# Recognition of a strand edge and helix in a SpoVG family protein

An exposed strand edge beside a helix poses a mixed chemical problem: backbone groups need hydrogen-bond partners, nonpolar surfaces need cover, and charged side chains give up their water reluctantly. A nanobody (VHH) faced such a site on a SpoVG family protein from Bacillota.

Target sequence: MNRQQNAVRPSESPPMEIEVKIYRPSPKGPVLADASVTLNGCFAIRGVQVREGKNGPFISMPSRQVRGEYRDICFPCTREFKQSFDQAVLNAYRMELTQDMEQPPEEQLEQDGPALGGMTM

Starting nanobody: EVQLLESGGGLVQPGGSLRLSCAASGRTSGIRLMAWFRQAPGKERELVSEITDRGKTKYADSVKGRFTISRDNSKNTLYLQMNSLKPEDTAVYYCNAARKRGISVFNYWGQGTLVTVSS

Co-folded model of the target and the binder:
Amino acid sequence: MNRQQNAVRPSESPPMEIEVKIYRPSPKGPVLADASVTLNGCFAIRGVQVREGKNGPFISMPSRQVRGEYRDICFPCTREFKQSFDQAVLNAYRMELTQDMEQPPEEQLEQDGPALGGMTM
Amino acid sequence: EVQLLESGGGLVQPGGSLRLSCAASGRTSGIRLMAWFRQAPGKERELVSEITDRGKTKYADSVKGRFTISRDNSKNTLYLQMNSLKPEDTAVYYCNAARKRGISVFNYWGQGTLVTVSS
Repeated sequence: MNRQQNAVRPSESPPMEIEVKIYRPSPKGPVLADASVTLNGCFAIRGVQVREGKNGPFISMPSRQVRGEYRDICFPCTREFKQSFDQAVLNAYRMELTQDMEQPPEEQLEQDGPALGGMTM
Repeated sequence: EVQLLESGGGLVQPGGSLRLSCAASGRTSGIRLMAWFRQAPGKERELVSEITDRGKTKYADSVKGRFTISRDNSKNTLYLQMNSLKPEDTAVYYCNAARKRGISVFNYWGQGTLVTVSS
């Protein structure tokens, strides 16, 4: 296995960029937040929710009824990406729930050039 | 785009120490939260510790008193000092960064660094 060493190696596949917007965060369920997720800046998923479950918060994907059963219409289909996706949404939920906005929000919203980050939405 | 590069993992005996580093590069302005996660074989990825750009920290109960998170904002580098290591700390450790731009939160992950604690 080429990956037996410490995981610090040049990337052999680029990680997917996961952008999350959290709406109406709440410390109490059953719905803890609504979310939209954009993958690689080019694919948007709306209708994602953070929900309270028996084993803590979990991510609910948008679904539709098919033959009387609800089925997710989109979802992470590998275990590793599901973990990254779910943690990205949960991280965003925690950040917005704590309202860490008493930390100065770096309002660098207008730039996506050199030395920026907080660019337009 | 933010890229995260972890280093410092390795094999260590129980009771030993390691220090992990994670260098952030690229569009690092707006990184408000950095964290270490870990994933043991056969387990789900779990939060180990997090630190805000103001230095406020949180730790999982299983590592409190043994692990210390810190960050150097001028170098955009995250550290995890791991002391009194136990076999149950064996895992791939992942660096995570959350960058806020307006109402958007962008999440970035490193590729991980392996820590093995065994006799």

Every structure and outcome here came from computation, and none from an assay. Numbering runs sequentially along each chain, without an antibody numbering scheme.

In the starting model, the binder's CDR3 loop lay along the target strand from I18 to K21 and reached A88, N91, A92, M95 and E96 on the target helix. The binder's framework met the same helix at Q83 and Q87. A script chose the swaps, and each mutant was built on the running best and compared with it.

## 1. N107F

N107F was predicted to be advantageous and became the running best. In CDR3, the asparagine had hydrogen-bonded to target N91 and the backbone of A88. Phenylalanine settled among target V20, A88, N91 and A92, while its backbone paired with that of target I18. The ring probably helped by filling the largely nonpolar space between strand and helix. The binder also moved, and its framework R45 gained hydrogen bonds to target Q83 and S84.

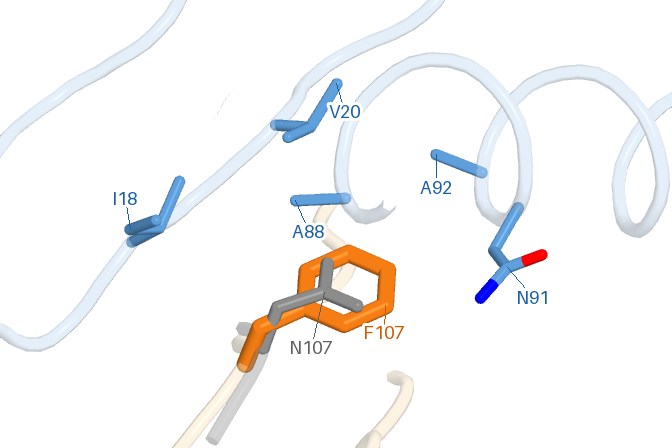
N107F, with the old side chain gray, the new one orange, and target I18, V20, A88, N91 and A92 blue. Only one of the repeated predictions is pictured each time, with dashes for its possible hydrogen bonds; the text counts only contacts that most of the models share.

## 2. G102E+S104D

G102E+S104D ranked far below the running best. Binder G102 had lacked a lasting partner, whereas S104 had hydrogen-bonded to target E19 and rested against K21. The mutant could not be placed reliably. Repulsion between the new aspartate and target E19 was a plausible cause, though the glutamate swap could also have contributed.

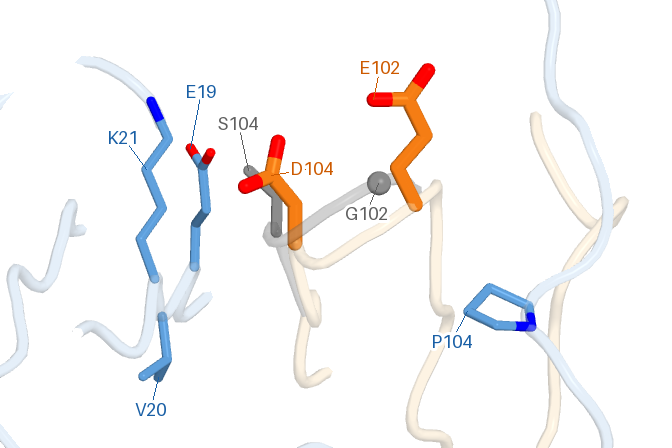
G102E+S104D laid onto the earlier pose, near target E19, V20, K21 and P104.

## 3. R54I+S104T+F106V

Predicted affinity fell sharply with R54I+S104T+F106V. In CDR2, binder R54 had formed a salt bridge with target E102, while binder S104 and F106 had both met target E19. No dependable arrangement emerged for the mutant, so the cost of losing the charge could not be separated from that of putting branched side chains along the strand.

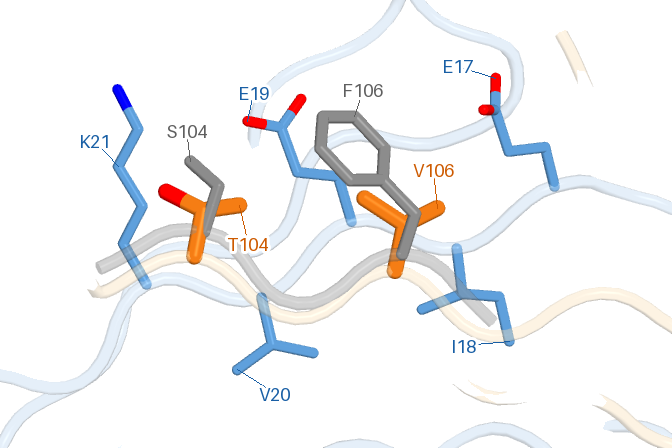
S104T and F106V superimposed on the earlier pose, beside target E17 through K21.

## 4. G102R

G102R was predicted to be tolerated, with no clear gain, and was not kept. Neither glycine nor arginine held a consistent contact with the target. This CDR3 position apparently had room for a long, positive side chain without making use of it.

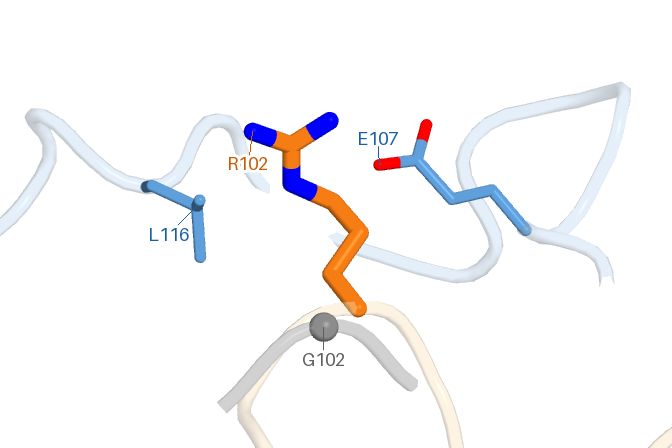
G102R with target E107 and L116.

## 5. R101W+V105L+Y108L

R101W+V105L+Y108L was predicted to be severely damaging. Binder position 101 had no regular partner before or after, and L105 kept valine's backbone bond to target V20 and its contacts with A92 and M95. Binder L108 still lay against target E17 but lacked tyrosine's hydrogen bond to it. That loss may have mattered, although no swap was isolated.

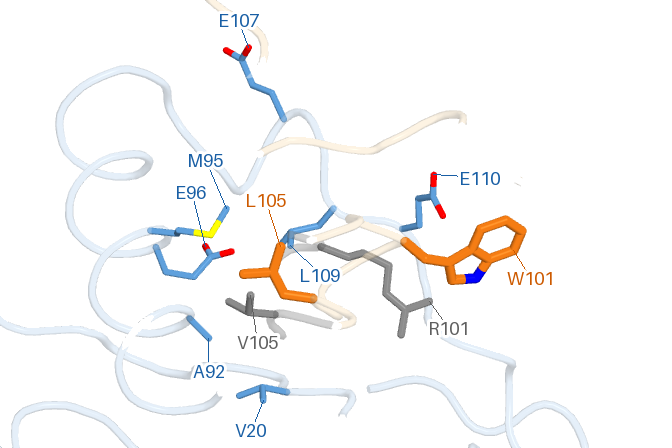
V105L and R101W with target V20, A92, M95, E96 and E110.

## 6. R32K+G102D

R32K+G102D scored far below the running best. In CDR1, lysine leaned against target M95, which arginine had only grazed, and binder D102 was as unengaged as the glycine it replaced. These contacts did not explain the drop. Both mutants with an acid at binder position 102 fared badly, hinting that negative charge suited this acid-rich target poorly, but each carried another swap.

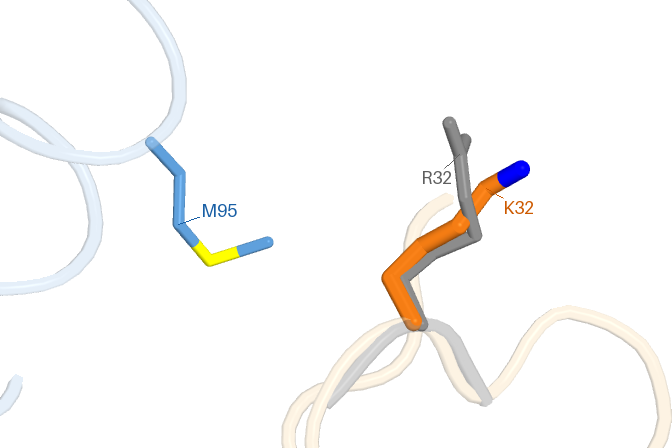
R32K beside target M95, with the old binder laid onto the new pose.

## 7. K100R+I103N+F107T

K100R+I103N+F107T left predicted affinity about level and was not carried forward. Binder R100 preserved the salt bridge to target E96 and added contact with M95, while binder N103 gave up isoleucine's packing against target K21 and Y23. Binder T107 lost the backbone bond to target I18 and much of the ring's reach, but hydrogen-bonded to target N91, as did binder N96. These polar contacts, with a salt bridge from binder E50 to target R94, may have offset the missing ring.

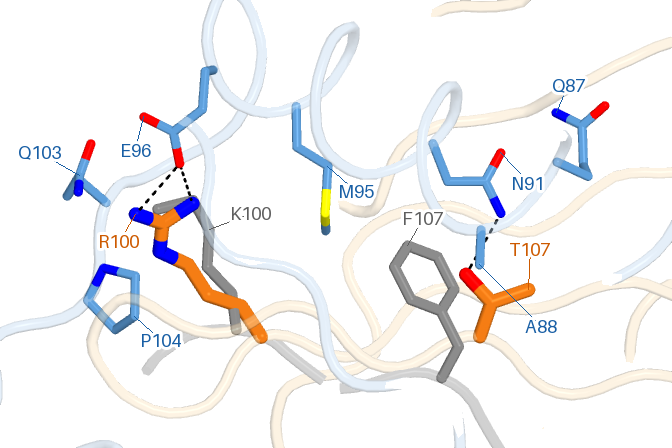
F107T and K100R with target A88, N91, M95 and E96.

## 8. R32F+K100R+I103R

R32F+K100R+I103R ranked alongside the running best, which stayed in place. Binder F32 made fuller contact with target M95, and binder R103 traded packing against target K21 and Y23 for a hydrogen bond to the backbone of I22. Binder R100 this time lost the salt bridge to target E96. Gains and losses may have cancelled.

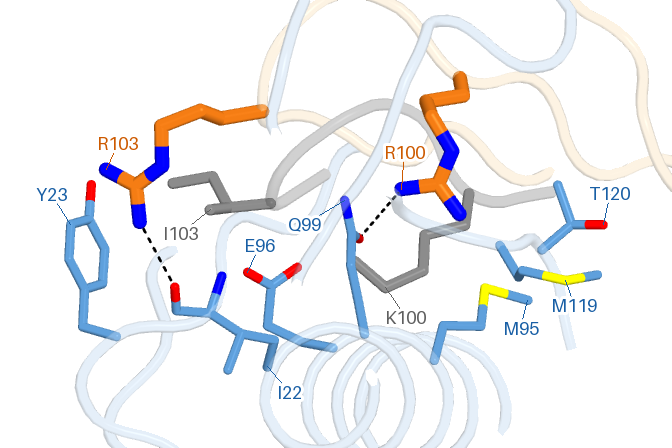
I103R and K100R with target I22, Y23, M95, E96 and Q99.

## 9. K100R+F107V

K100R+F107V was expected to reduce affinity greatly. Of the ring's target partners, valine retained only A88, and it had no hydroxyl to offer target N91 as threonine had. The salt bridge from binder position 100 to target E96 also disappeared. Because K100R had appeared in tolerated mutants, the smaller side chain at 107 was the likelier cause.

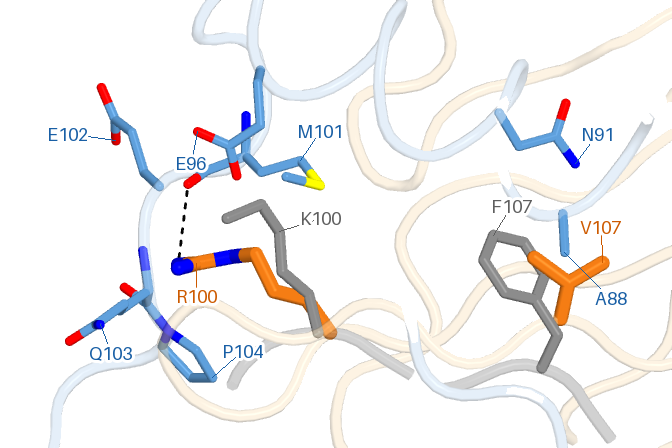
F107V and K100R with target A88, N91, E96 and Q103.

## 10. R54P+I103M+F107Y

R54P+I103M+F107Y ranked much lower. Proline removed the CDR2 salt bridge to target E102, and methionine only brushed the strand where isoleucine had packed. Binder Y107 kept the backbone pairing with target I18 and hydrogen-bonded to the helix backbone at A88 and A92, but lost contact with target V20. A hydroxyl may have fitted this recess poorly, though the other swaps could equally have been responsible.

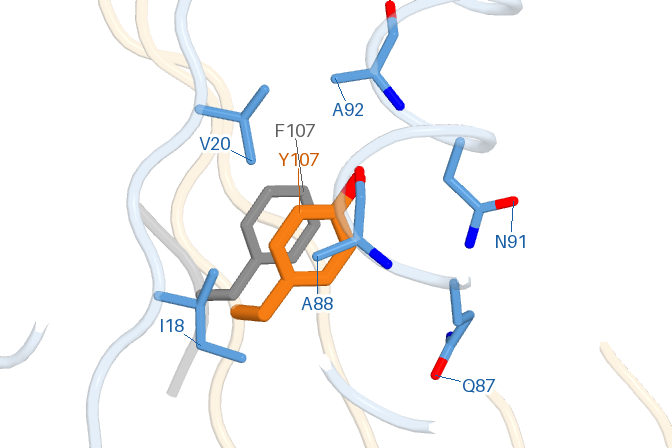
F107Y among target I18, V20, A88, N91 and A92.

## 11. R32F+I103S+V105I

Predicted affinity rose with R32F+I103S+V105I, and these swaps joined N107F in the running best. Binder F32 lay against target M95, a favorable pairing of ring and thioether that replaced a glancing contact. Binder S103 gave up target Y23 but gained a hydrogen bond to K21. Binder I105 kept valine's backbone bond to target V20 and presented a larger nonpolar group to A92 and M95. No swap could be credited alone.

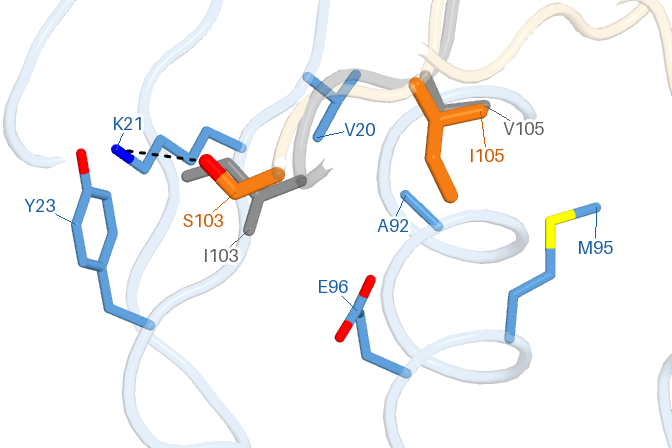
V105I and I103S with target V20, K21, Y23, A92 and M95.

## 12. F107D

F107D was predicted to be highly damaging. Phenylalanine had spanned target V20, A88, N91 and A92, and with aspartate there, no trustworthy complex was obtained. A short carboxylate would cover little of that surface and would be costly to strip of water, a likely reason for the large effect of this single swap.

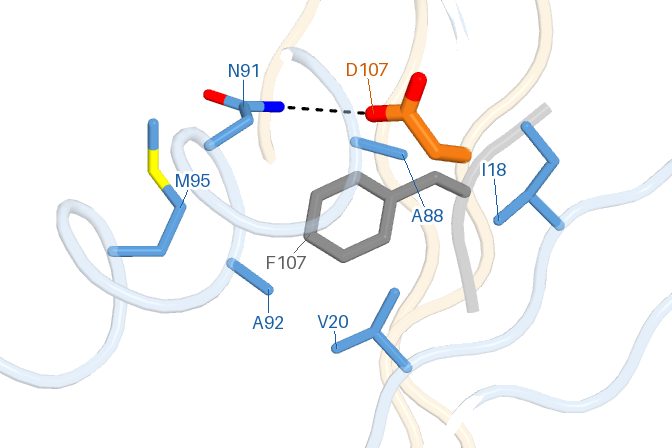
F107D with target I18, V20, A88, N91, A92 and M95.

## 13. G102R+I105Y

G102R+I105Y scored above the running best and replaced it. Tyrosine preserved the backbone bond to target V20 and the contacts with A92 and M95, then reached farther to lie against target E96 and hydrogen-bond to it. Binder R102 merely skimmed target E110. Since G102R alone had been neutral in an earlier background, the tyrosine probably supplied the gain.

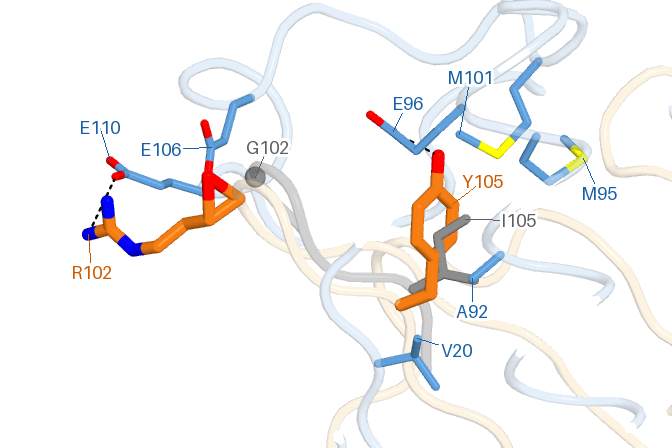
I105Y and G102R with target V20, A92, M95, E96 and E110.

## 14. F106E

F106E was expected to reduce affinity. The CDR3 phenylalanine had stretched across target E17 and E19, and glutamate put a negative charge close to both. Repulsion was the natural inference, as a neutral ring can cover the carbon stems of these acids without that penalty. Binder K100 also lost its salt bridge to target E96, and new contacts with target M101 and E110 evidently did not compensate.

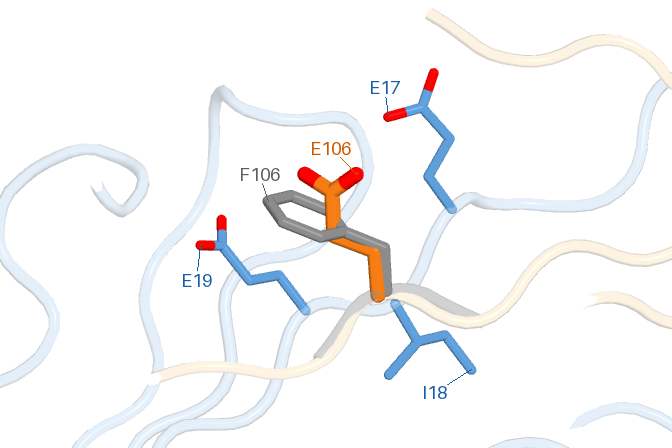
F106E beside target E17, I18 and E19.

## 15. Y105L

Y105L ranked lower than the running best. Leucine maintained the backbone bond to target V20 and the nonpolar contacts with A92 and M95, but neither touched nor hydrogen-bonded to target E96. This single swap supported the idea that tyrosine's advantage lay in reaching that glutamate.

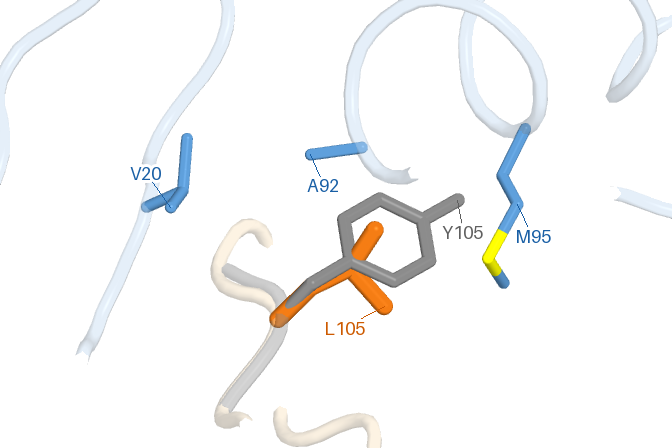
Y105L near target V20, A92 and M95, with the old binder laid onto the new pose.

## 16. F32D+Y108S

With F32D+Y108S, predicted affinity fell steeply. Binder D32 met target M101 in place of M95, while binder S108 lost tyrosine's hydrogen bond to target E17 and scarcely reached it. Serine's hydroxyl probably sat too near the backbone to stand in for tyrosine's. Either lost ring, or the added negative charge, could have driven the decline.

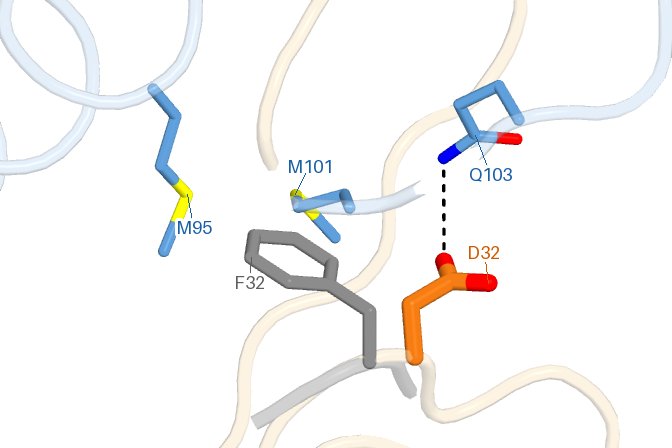
F32D with target M95, M101 and Q103.

## 17. F32W+F107I

F32W+F107I scored below the running best. Tryptophan stayed against target M95 and extended to D100 and P105. Isoleucine retained the backbone bond to target I18 and contact with A88, but withdrew from V20, N91 and A92. This suggested that nonpolar character alone was insufficient at binder position 107, although a cost from tryptophan could not be excluded.

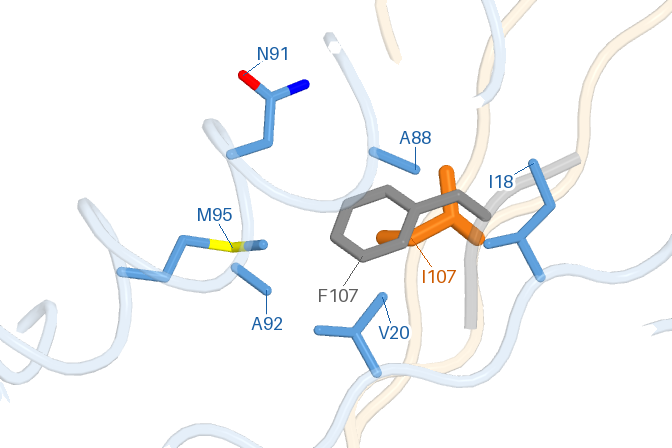
F107I among target I18, V20, A88, N91 and A92.

## 18. F32L+S103T+Y105F

F32L+S103T+Y105F was predicted to be damaging. Binder L32 lost hold of target M95, whereas T103 preserved the hydrogen bond to target K21. Binder F105 covered the same residues as tyrosine but could not hydrogen-bond to target E96, which also lost its salt bridge with binder K100. Looser engagement of target M95 and E96 was a plausible explanation, with each swap's share unresolved.

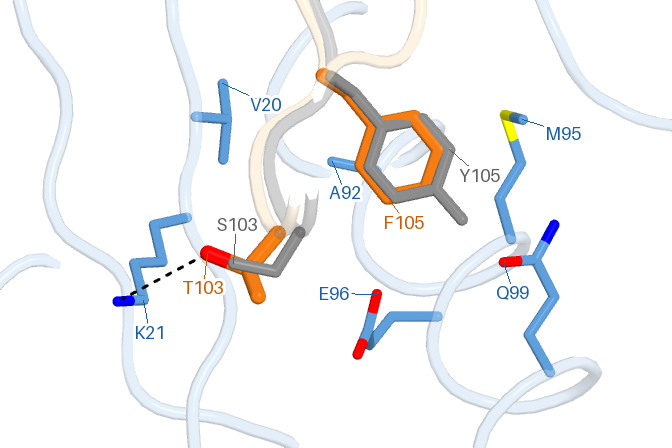
Y105F and S103T near target V20, K21, A92, M95 and E96, with the old binder laid onto the new pose.

## The resulting design and the site's preferences

The best design overall was mutant 13, which carried R32F+G102R+I103S+V105Y+N107F relative to the start and ranked far above it, with a confidently predicted interface.

Final nanobody: EVQLLESGGGLVQPGGSLRLSCAASGRTSGIFLMAWFRQAPGKERELVSEITDRGKTKYADSVKGRFTISRDNSKNTLYLQMNSLKPEDTAVYYCNAARKRRSSYFFYWGQGTLVTVSS

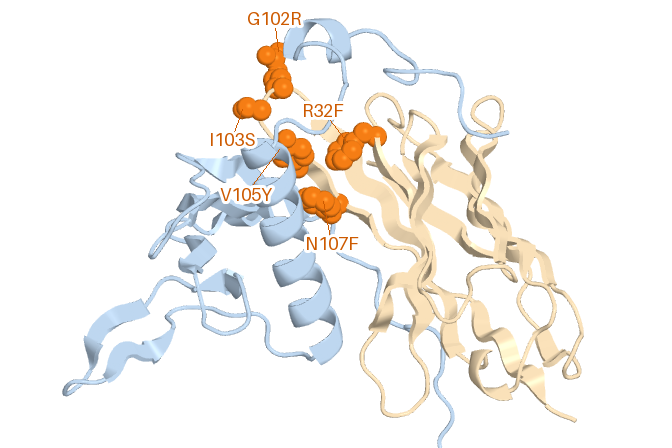
The final complex, with the target pale blue, the binder pale orange and side chains that differ from the start as orange spheres.

The predictions favored a CDR3 that paired its backbone with the target strand, through binder positions 105 and 107, while laying aromatic side chains against the helix. At 107 they favored phenylalanine, spanning target V20, A88, N91 and A92, although threonine was tolerated in one combination with added polar contacts. At 105 they favored tyrosine, which covered target A92 and M95 and hydrogen-bonded to E96.

Around that core, binder F106 was preferred to glutamate over target E17 and E19. Less certainly, because the evidence came from combined swaps, the favored pattern included binder F32 against target M95, Y108 bonded to target E17, serines at 103 and 104 facing target K21 and E19, and K100 paired with target E96.

The predictions argued most clearly against acids at binder positions 106 and 107, and mutants with acids at 32, 102 or 104 also ranked far lower. Mutants that replaced the rings at 105, 107 or 108 with aliphatic hydrocarbon side chains consistently lost ground, suggesting that this site rewarded reach and well-placed hydrogen bonds as well as nonpolar cover.